# A nanobody against an archaeal Fe-S cluster protein

The target, an Fe-S cluster protein from Archaea: MTNTLYRENIMEHYRNPRNYGKLENPDLEYLGENLSCGDSLRFTLKMKKEKLDEIRFTGEACAISKAAASMLSEKILGIFIEDIMKIRKDDILKMLNIEIGPVRMKCALLPLESIQTAIRGKNDKSA

The starting nanobody, numbered sequentially along its chain: DVQLQASGGGSVQAGGSLRLSCVASQNIFGITVLGWYRQVPGSQRERVALILFSHPYYAGSVEGRFTISRDNAKNSIYLQMNNLKPEDSAVYYCRATLKRIYWGQGTQVTVSS

This is the structural model for those sequences.
């Protein structure tokens, strides 16, 4: 019953993904891949004054991965980059709020891991 | 747009307590970041505490003394400040981030030694 409403929200985000596309001149770009199921999501990010100013994503992915990317991209706009790095795996699972088994766990977490990896790569290379 | 109204500031002796409140003009349930910042004249605003999704984080100088909380039913964010010190004196601003950052107007906290 409650689980059904959350699944419907996932399907809505899958069909109508927010922030879908690619930024023309991004500050960061990363291709996240889940080799287990062939999911592939590309993220482009633009920062302004150490905050996330714009984000877009494209790719071929299952409903859970794409919905997670859609939801997360909306929730992190305007947040300091350092705070995006503090987002935990359980925050994503609570955002989706459905039961996710071990096989689908990587699908759910692909967007967070991809975005954080993109940000981490900049810090490593800039240092 | 979100409007934030901060209150609860005042004067207190060192070792005392205050509870700051911040009321939002709309539902805060889905807001990713809720926080409290403070500023003394001539300095930049510094982060005191925030809730990121459901997890609280604190500046080291206030950890163990301050508690940030939220009440979604009242669209309110709170900062319980215990064992206050003179160095806690500042204007305290609440913050919410929903695609962009929204600030409250500030509330003055003054701690006398």
């Amino acid at each position: 019953m409650t689980n059904t409403l959350y699944r419907e929200n996932i399907m809505e985000h899958y069909r109508n993904p927010r922030n879908y596309g690619k930024l023309e001149n991004p500050d960061l770009e990363y291709l996240g891949e889940n080799l287990s199921c062939g999911d592939s999501l590309r993220f482009t990010l633009k920062m302004k004054k150490e905050k996330l100013d714009e984000i877009r994503f494209t790719g071929e992915a299952c409903a859970i991965s794409k919905a997670a990317a859609s939801m997360l991209s909306e929730k992190i706009l305007g947040i300091f980059i350092e705070d995006i790095m503090k987002i935990r795996k359980d925050d994503i699972l609570k955002m989706l709020n459905i039961e996710i088994g071990p096989v689908r766990m990587k699908c759910a977490l692909l967007p967070l891991e991809s975005i954080q990896t993109a940000i981490r790569g900049k810090n490593d290379k800039s240092a | 747009d979100v409007q934030l109204q901060a209150s609860g500031g005042g004067s207190v002796q060192a070792g005392g307590s205050l509870r700051l409140s911040c009321v939002a003009s709309q539902n805060i349930f889905g807001i990713t970041v809720l926080g409290w910042y403070r500023q003394v004249p001539g300095s930049q605003r510094e982060r005191v505490a925030l809730i990121l999704f459901s997890h609280p984080y604190y500046a080291g100088s206030v950890e163990g003394r301050f508690t940030i909380s939220r009440d979604n039913a009242k669209n309110s964010i709170y900062l319980q400040m215990n064992n206050l010190k003179p160095e806690d004196s500042a204007v305290y601003y609440c913050r919410a981030t929903l695609k962009r950052i929204y600030w409250g107007q500030g509330t003055q906290v003054t701690v006398s030694s």

All structures and outcomes described here were computed rather than measured.

## CDR1 and CDR3 near target Lys75 and Ile79

The first swap, F29A in CDR1, improved predicted affinity. Neither phenylalanine nor alanine held a steady contact with the target, and binder Arg95 stopped resting against target Phe80, so the contacts did not explain the gain. This variant became the running best.

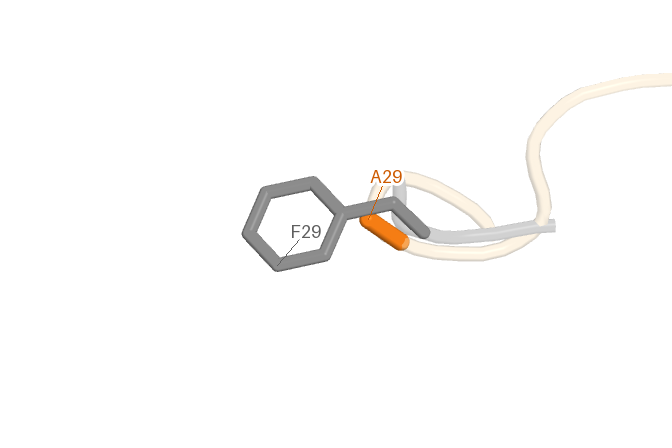
F29A, with no target residue near enough to draw; close-ups show old side chains in gray, new ones in orange and target residues in blue. Each close-up shows one of several predicted models, with close polar atoms joined by dashes; the description keeps to bonds found in a majority of the models.

For T97V in CDR3, predicted binding moved neither up nor down. Valine lay against target Gly78 and Ile79 just as the similarly shaped threonine had, suggesting that the hydroxyl mattered little. The swap was not kept.

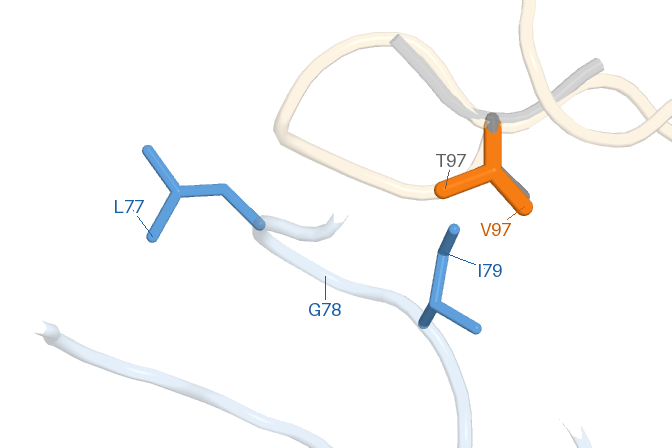
T97V beside target Leu77, Gly78 and Ile79.

In the presence of A29F/G30S, modelled binding appeared unaffected. The binder's restored Phe29 found no steady partner, and its Ser30 only grazed target Lys75, as glycine had. Alanine at position 29 therefore seemed dispensable in this combination, although the running best retained it.

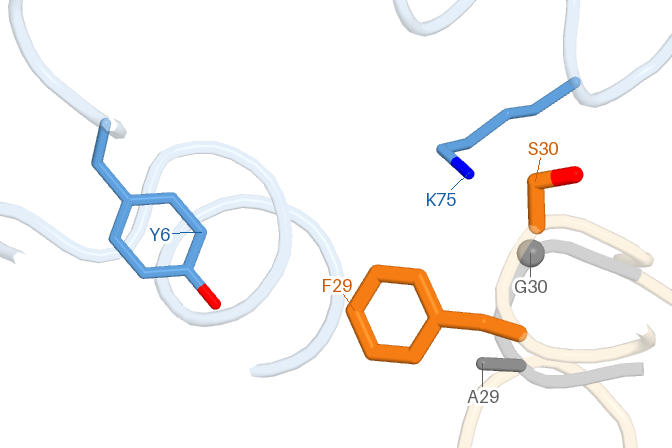
A29F/G30S with target Tyr6 and Lys75.

## CDR2 along the target from Asp83 to Lys94

The L52K/H55Q/Y57L variant's predicted grip was far looser, and no reliable pose emerged. In the running best, binder Leu52 lay against target Lys86 and Ile87, binder His55 hydrogen-bonded to target Asp90 and Asp91, and binder Tyr57 bonded to target Arg88 and the Lys86 backbone. This discarded variant put all of those contacts at risk, so no single swap could be blamed.

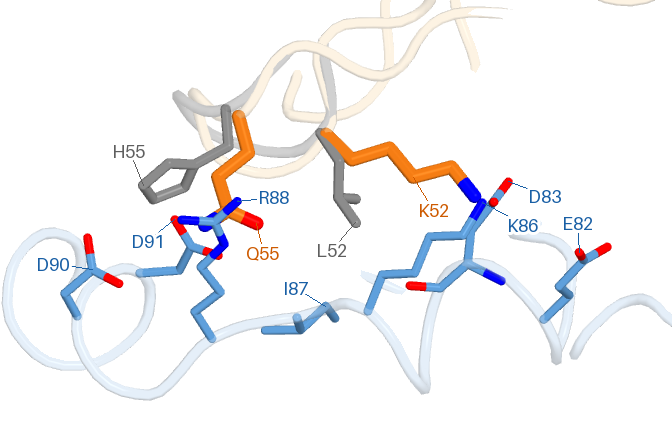
L52K/H55Q laid onto the earlier pose, near target Lys86, Ile87, Arg88, Asp90 and Asp91.

Owing to L50K/L52E/I101L, the modelled complex weakened greatly, and the binder could not be placed with confidence. Previously, binder Leu50 had brushed target Asp83, and binder Ile101 had leaned on target Lys51. Once again a charge had replaced binder Leu52 beside the nonpolar target Ile87, a plausible cause that was never isolated. The swaps were dropped.

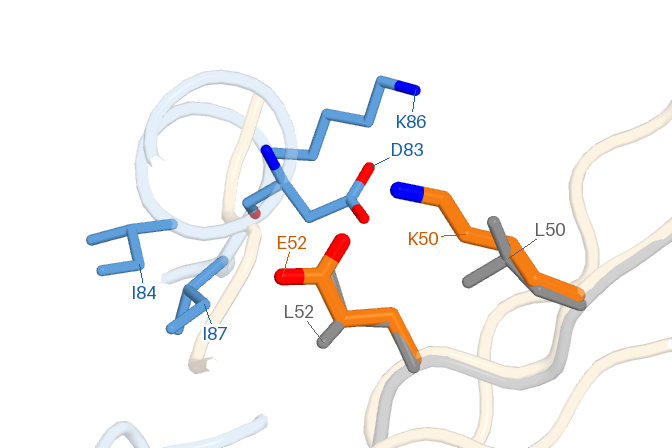
L50K/L52E laid onto the earlier pose, near target Asp83, Ile84, Lys86 and Ile87.

L50R left predicted affinity about where it was. The arginine formed a salt bridge with target Asp83 but also approached the positive target Lys86, whose backbone lost its hydrogen bond to binder Tyr57. Gains and costs may have cancelled on this patch of mixed charge, and the running best stood.

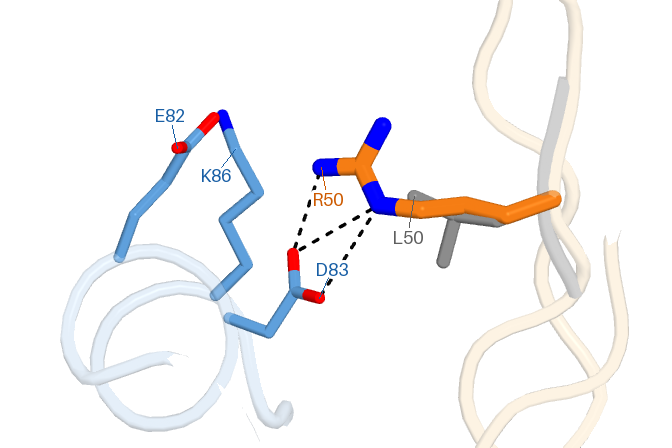
L50R with target Glu82, Asp83 and Lys86.

With S54I/L98K/K99G, predicted binding moved upward. Binder Ser54 had only skimmed the surface, whereas isoleucine settled against target Asp90 and Lys94 and made a backbone hydrogen bond to target Asp91. Even charged side chains offer carbon atoms to pack against, which may explain the fit. In CDR3, position 98 still lacked a steady partner, position 99 remained peripheral, and Ile101 left target Lys51. S54I seemed the likeliest contributor, though it was not tested alone. All three swaps entered the running best.

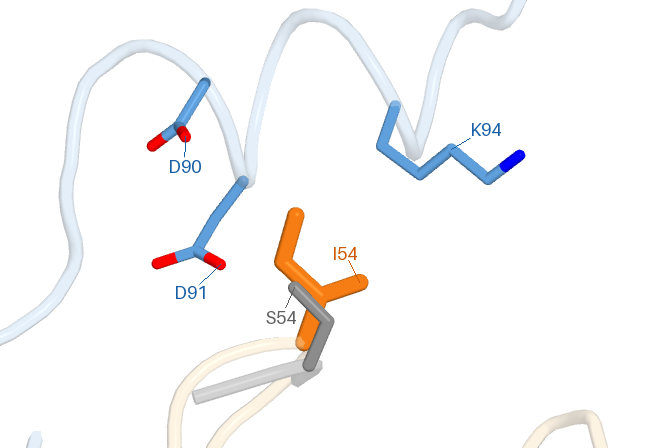
S54I with target Asp90, Asp91 and Lys94.

## Binder Phe53 and its neighbours

In the presence of V33F/F53L/Y57F, computed binding appeared greatly diminished, with no trustworthy pose. Binder Val33 had rested on target Ile79, and binder Phe53 on target Lys75, Ile87 and Asp91. Crowding at the first position, poorer filling at the second or loss of the binder's Tyr57 hydroxyl could each have contributed. None of the swaps was kept.

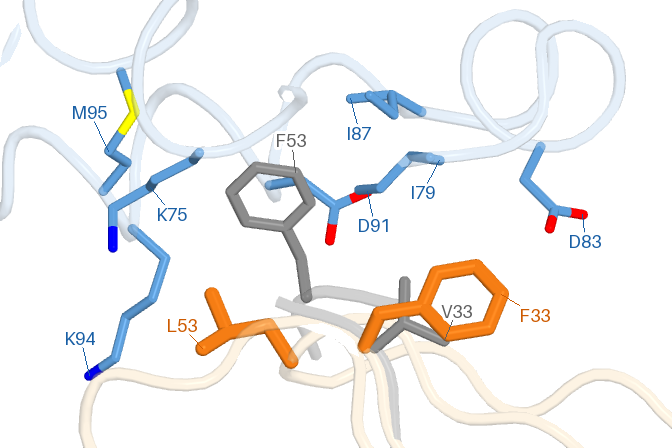
V33F/F53L laid onto the earlier pose, near target Lys75, Ile79, Ile87 and Asp91.

The T32W/F53Y/I101E variant's predicted grip was about as tight as before. Binder Trp32 gave up threonine's hydrogen bond to the target Lys75 backbone but spread across target Leu72, Lys75, Ile87, Asp91 and Met95. Binder Tyr53 lay on target Asp91, Lys94 and Met95, while binder Glu101 traded packing on target Phe80 for a salt bridge with target Lys51. The rearrangement brought no apparent net benefit and was not adopted.

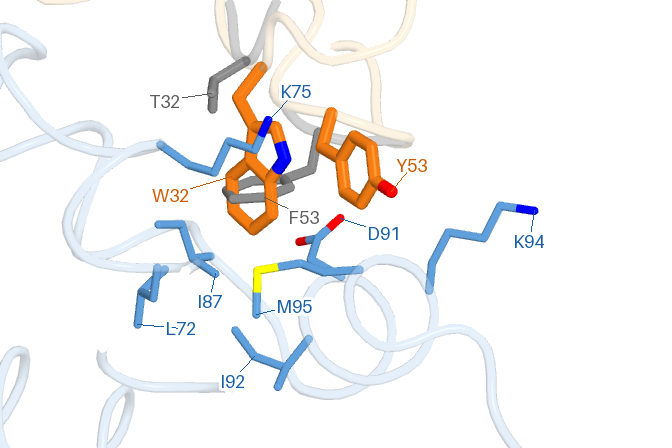
T32W/F53Y among target Leu72, Lys75, Ile87, Asp91, Lys94 and Met95.

Owing to H55G alone, the modelled complex weakened sharply and had no dependable pose. Histidine had lain against target Arg88 while hydrogen-bonding to target Asp90 and Asp91. Glycine has no side chain for either job and may also have loosened the loop. The running best kept His55.

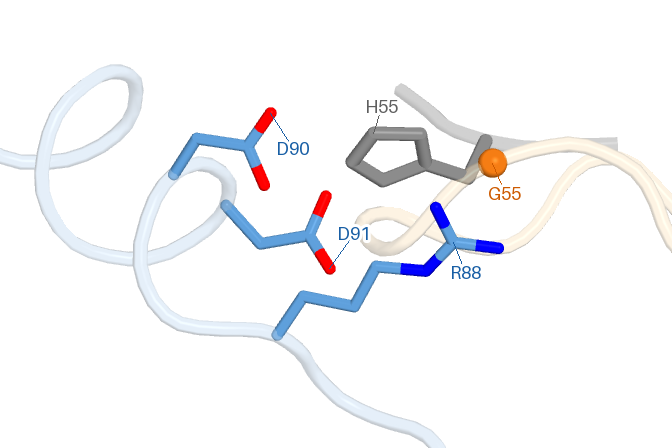
H55G laid onto the earlier pose, beside target Arg88, Asp90 and Asp91.

L50F/F53I/R95L left expected affinity essentially unchanged. Binder Phe50 gained contact with target Asp83 and Lys86, while binder Ile53 held target Ile87 and Asp91 but lost Lys75. In CDR3, Leu95 gave up arginine's faint contact with target Phe80. The variant was set aside, but it suggested that position 53 could manage without a ring, at least in this company.

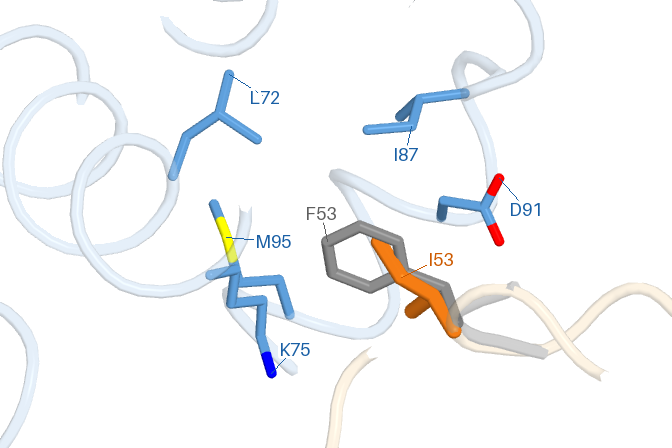
F53I with target Leu72, Lys75, Ile87, Asp91 and Met95.

For F53I/Y57V/R95K, predicted binding fell steeply. Binder Ile53 still touched the target and binder Lys95 had no steady partner, while binder Val57 met target Lys86 without tyrosine's hydrogen bonds. The pose shifted, and binder Thr32 and His55 lost their bonds to target Lys75 and Asp90, respectively. Since F53I and another swap at position 95 had just been tolerated, suspicion fell on Y57V. The running best was unchanged.

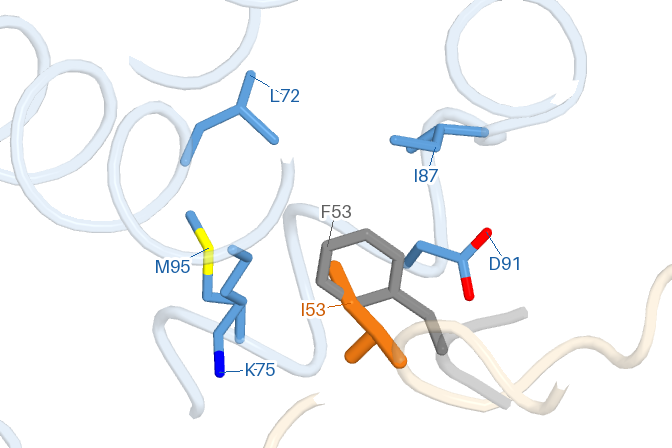
F53I amid target Leu72, Lys75, Ile87, Asp91 and Met95.

## Around target Arg88

In the presence of Y57R, modelled binding appeared diminished. Arginine still lay against target Lys86, but it lost the hydrogen bonds to that residue's backbone and to target Arg88, and it placed a positive charge near the latter. This single swap, which was rejected, suggested that packing alone could not substitute for tyrosine.

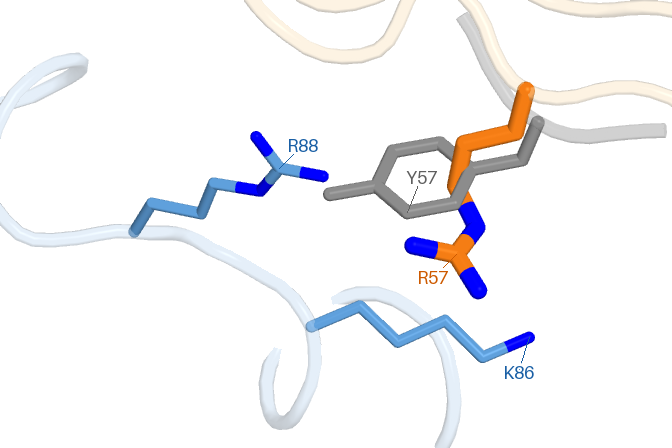
Y57R beside target Lys86 and Arg88.

The L52M/Y57I/R95T variant's predicted grip was looser than that of the running best. Binder Met52 kept target Asp83 but lost Lys86 and Ile87, binder Ile57 lacked tyrosine's hydrogen bonds, and binder Thr95 made no steady contact. Binder His55 also exchanged its bond to target Asp90 for one to the target Lys86 backbone. Either CDR2 swap could have accounted for the decline, and the variant was dropped.

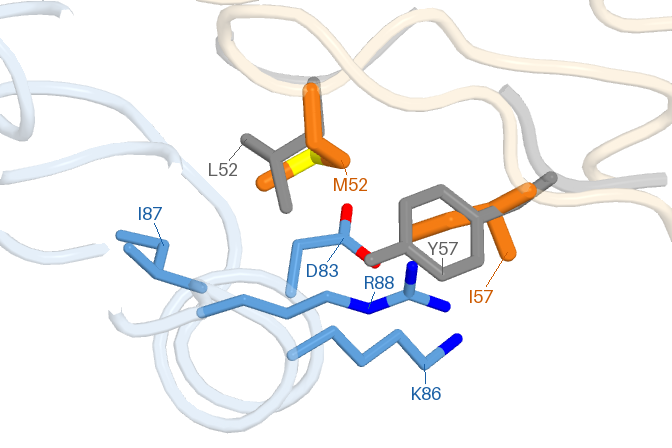
L52M/Y57I with target Asp83, Lys86, Ile87 and Arg88.

Owing to H55E, the computed complex weakened severely, leaving no credible pose. Glutamate would have faced target Asp90 and Asp91, probably replacing histidine's hydrogen bonds with repulsion despite the nearby target Arg88. Together with H55G, this pointed to a need for a hydrogen-bond donor here. Histidine stayed.

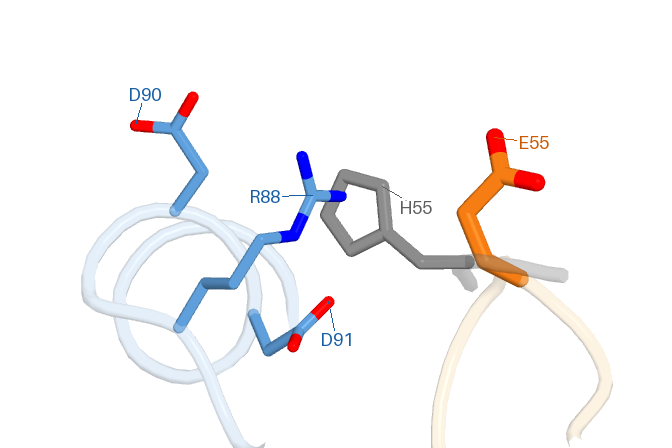
H55E laid onto the earlier pose, beside target Arg88, Asp90 and Asp91.

## The CDR1 and CDR3 side of the interface

T32A/K98D weakened predicted affinity. Binder Ala32 still met target Lys75 but lost threonine's hydrogen bond to that backbone and its contact with target Ile79. Binder Asp98 only brushed target Lys75, where lysine had made no steady contact. Losing threonine seemed the likelier cause, though the swaps were not separated. Neither was kept.

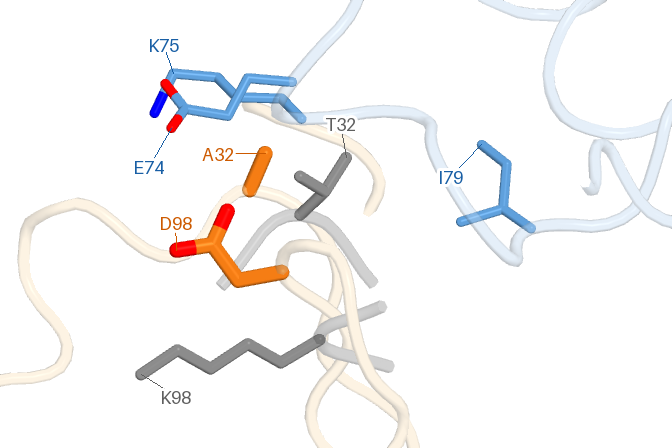
T32A/K98D with target Glu74, Lys75 and Ile79.

With V33A/I101E, predicted binding rose. Binder Ala33 eased away from target Ile79, binder Thr97 settled onto target Gly78 and Ile79, and binder Glu101 exchanged packing on target Phe80 for a salt bridge with target Lys51, which also lay near the positive binder Arg95. The same bridge had brought no net gain in T32W/F53Y/I101E, so the credit belonged to the pair. Both swaps were carried forward.

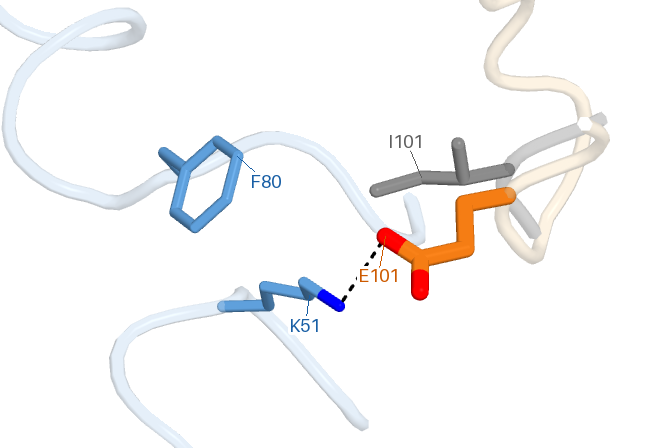
I101E with target Lys51 and Phe80.

## The interface as a whole

The best design overall carried F29A/V33A/S54I/L98K/K99G/I101E. Its interface was confidently modelled, and it was predicted to bind far better than the starting nanobody.

Its sequence: DVQLQASGGGSVQAGGSLRLSCVASQNIAGITALGWYRQVPGSQRERVALILFIHPYYAGSVEGRFTISRDNAKNSIYLQMNNLKPEDSAVYYCRATKGREYWGQGTQVTVSS

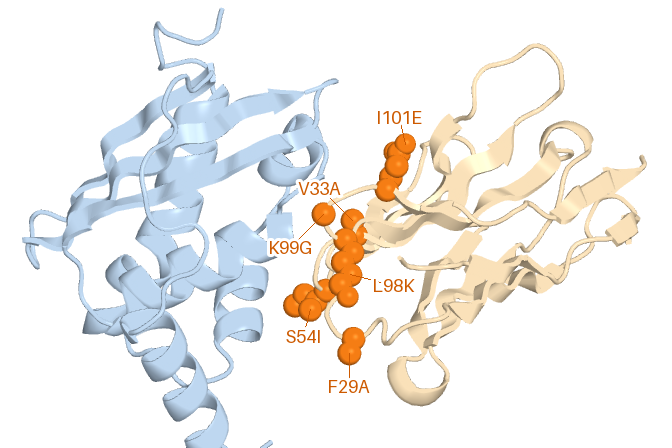
The final complex, with the target in pale blue, the binder in pale orange and side chains that differ from the start as orange spheres.

The predictions favored an interface anchored by CDR2: His55 hydrogen-bonding to target Asp90 and Asp91, and Tyr57 to target Arg88 and the Lys86 backbone. Beside these, they favored nonpolar side chains at binder positions 52 to 54, with leucine against target Ile87, a bulky residue next to it, and isoleucine reaching target Lys94. Elsewhere, they favored binder Thr32 bonded to the target Lys75 backbone, although tryptophan was tolerated in one combination, and a small binder residue 33 together with an acidic residue 101 facing target Lys51.

Replacing binder His55 or Tyr57 was the clearest thing to avoid, since every variant that did so lost predicted affinity. Charge at binder position 52 also looked unfavorable, though it was tried only alongside other swaps, and extra contacts from binder position 50 brought no predicted gain.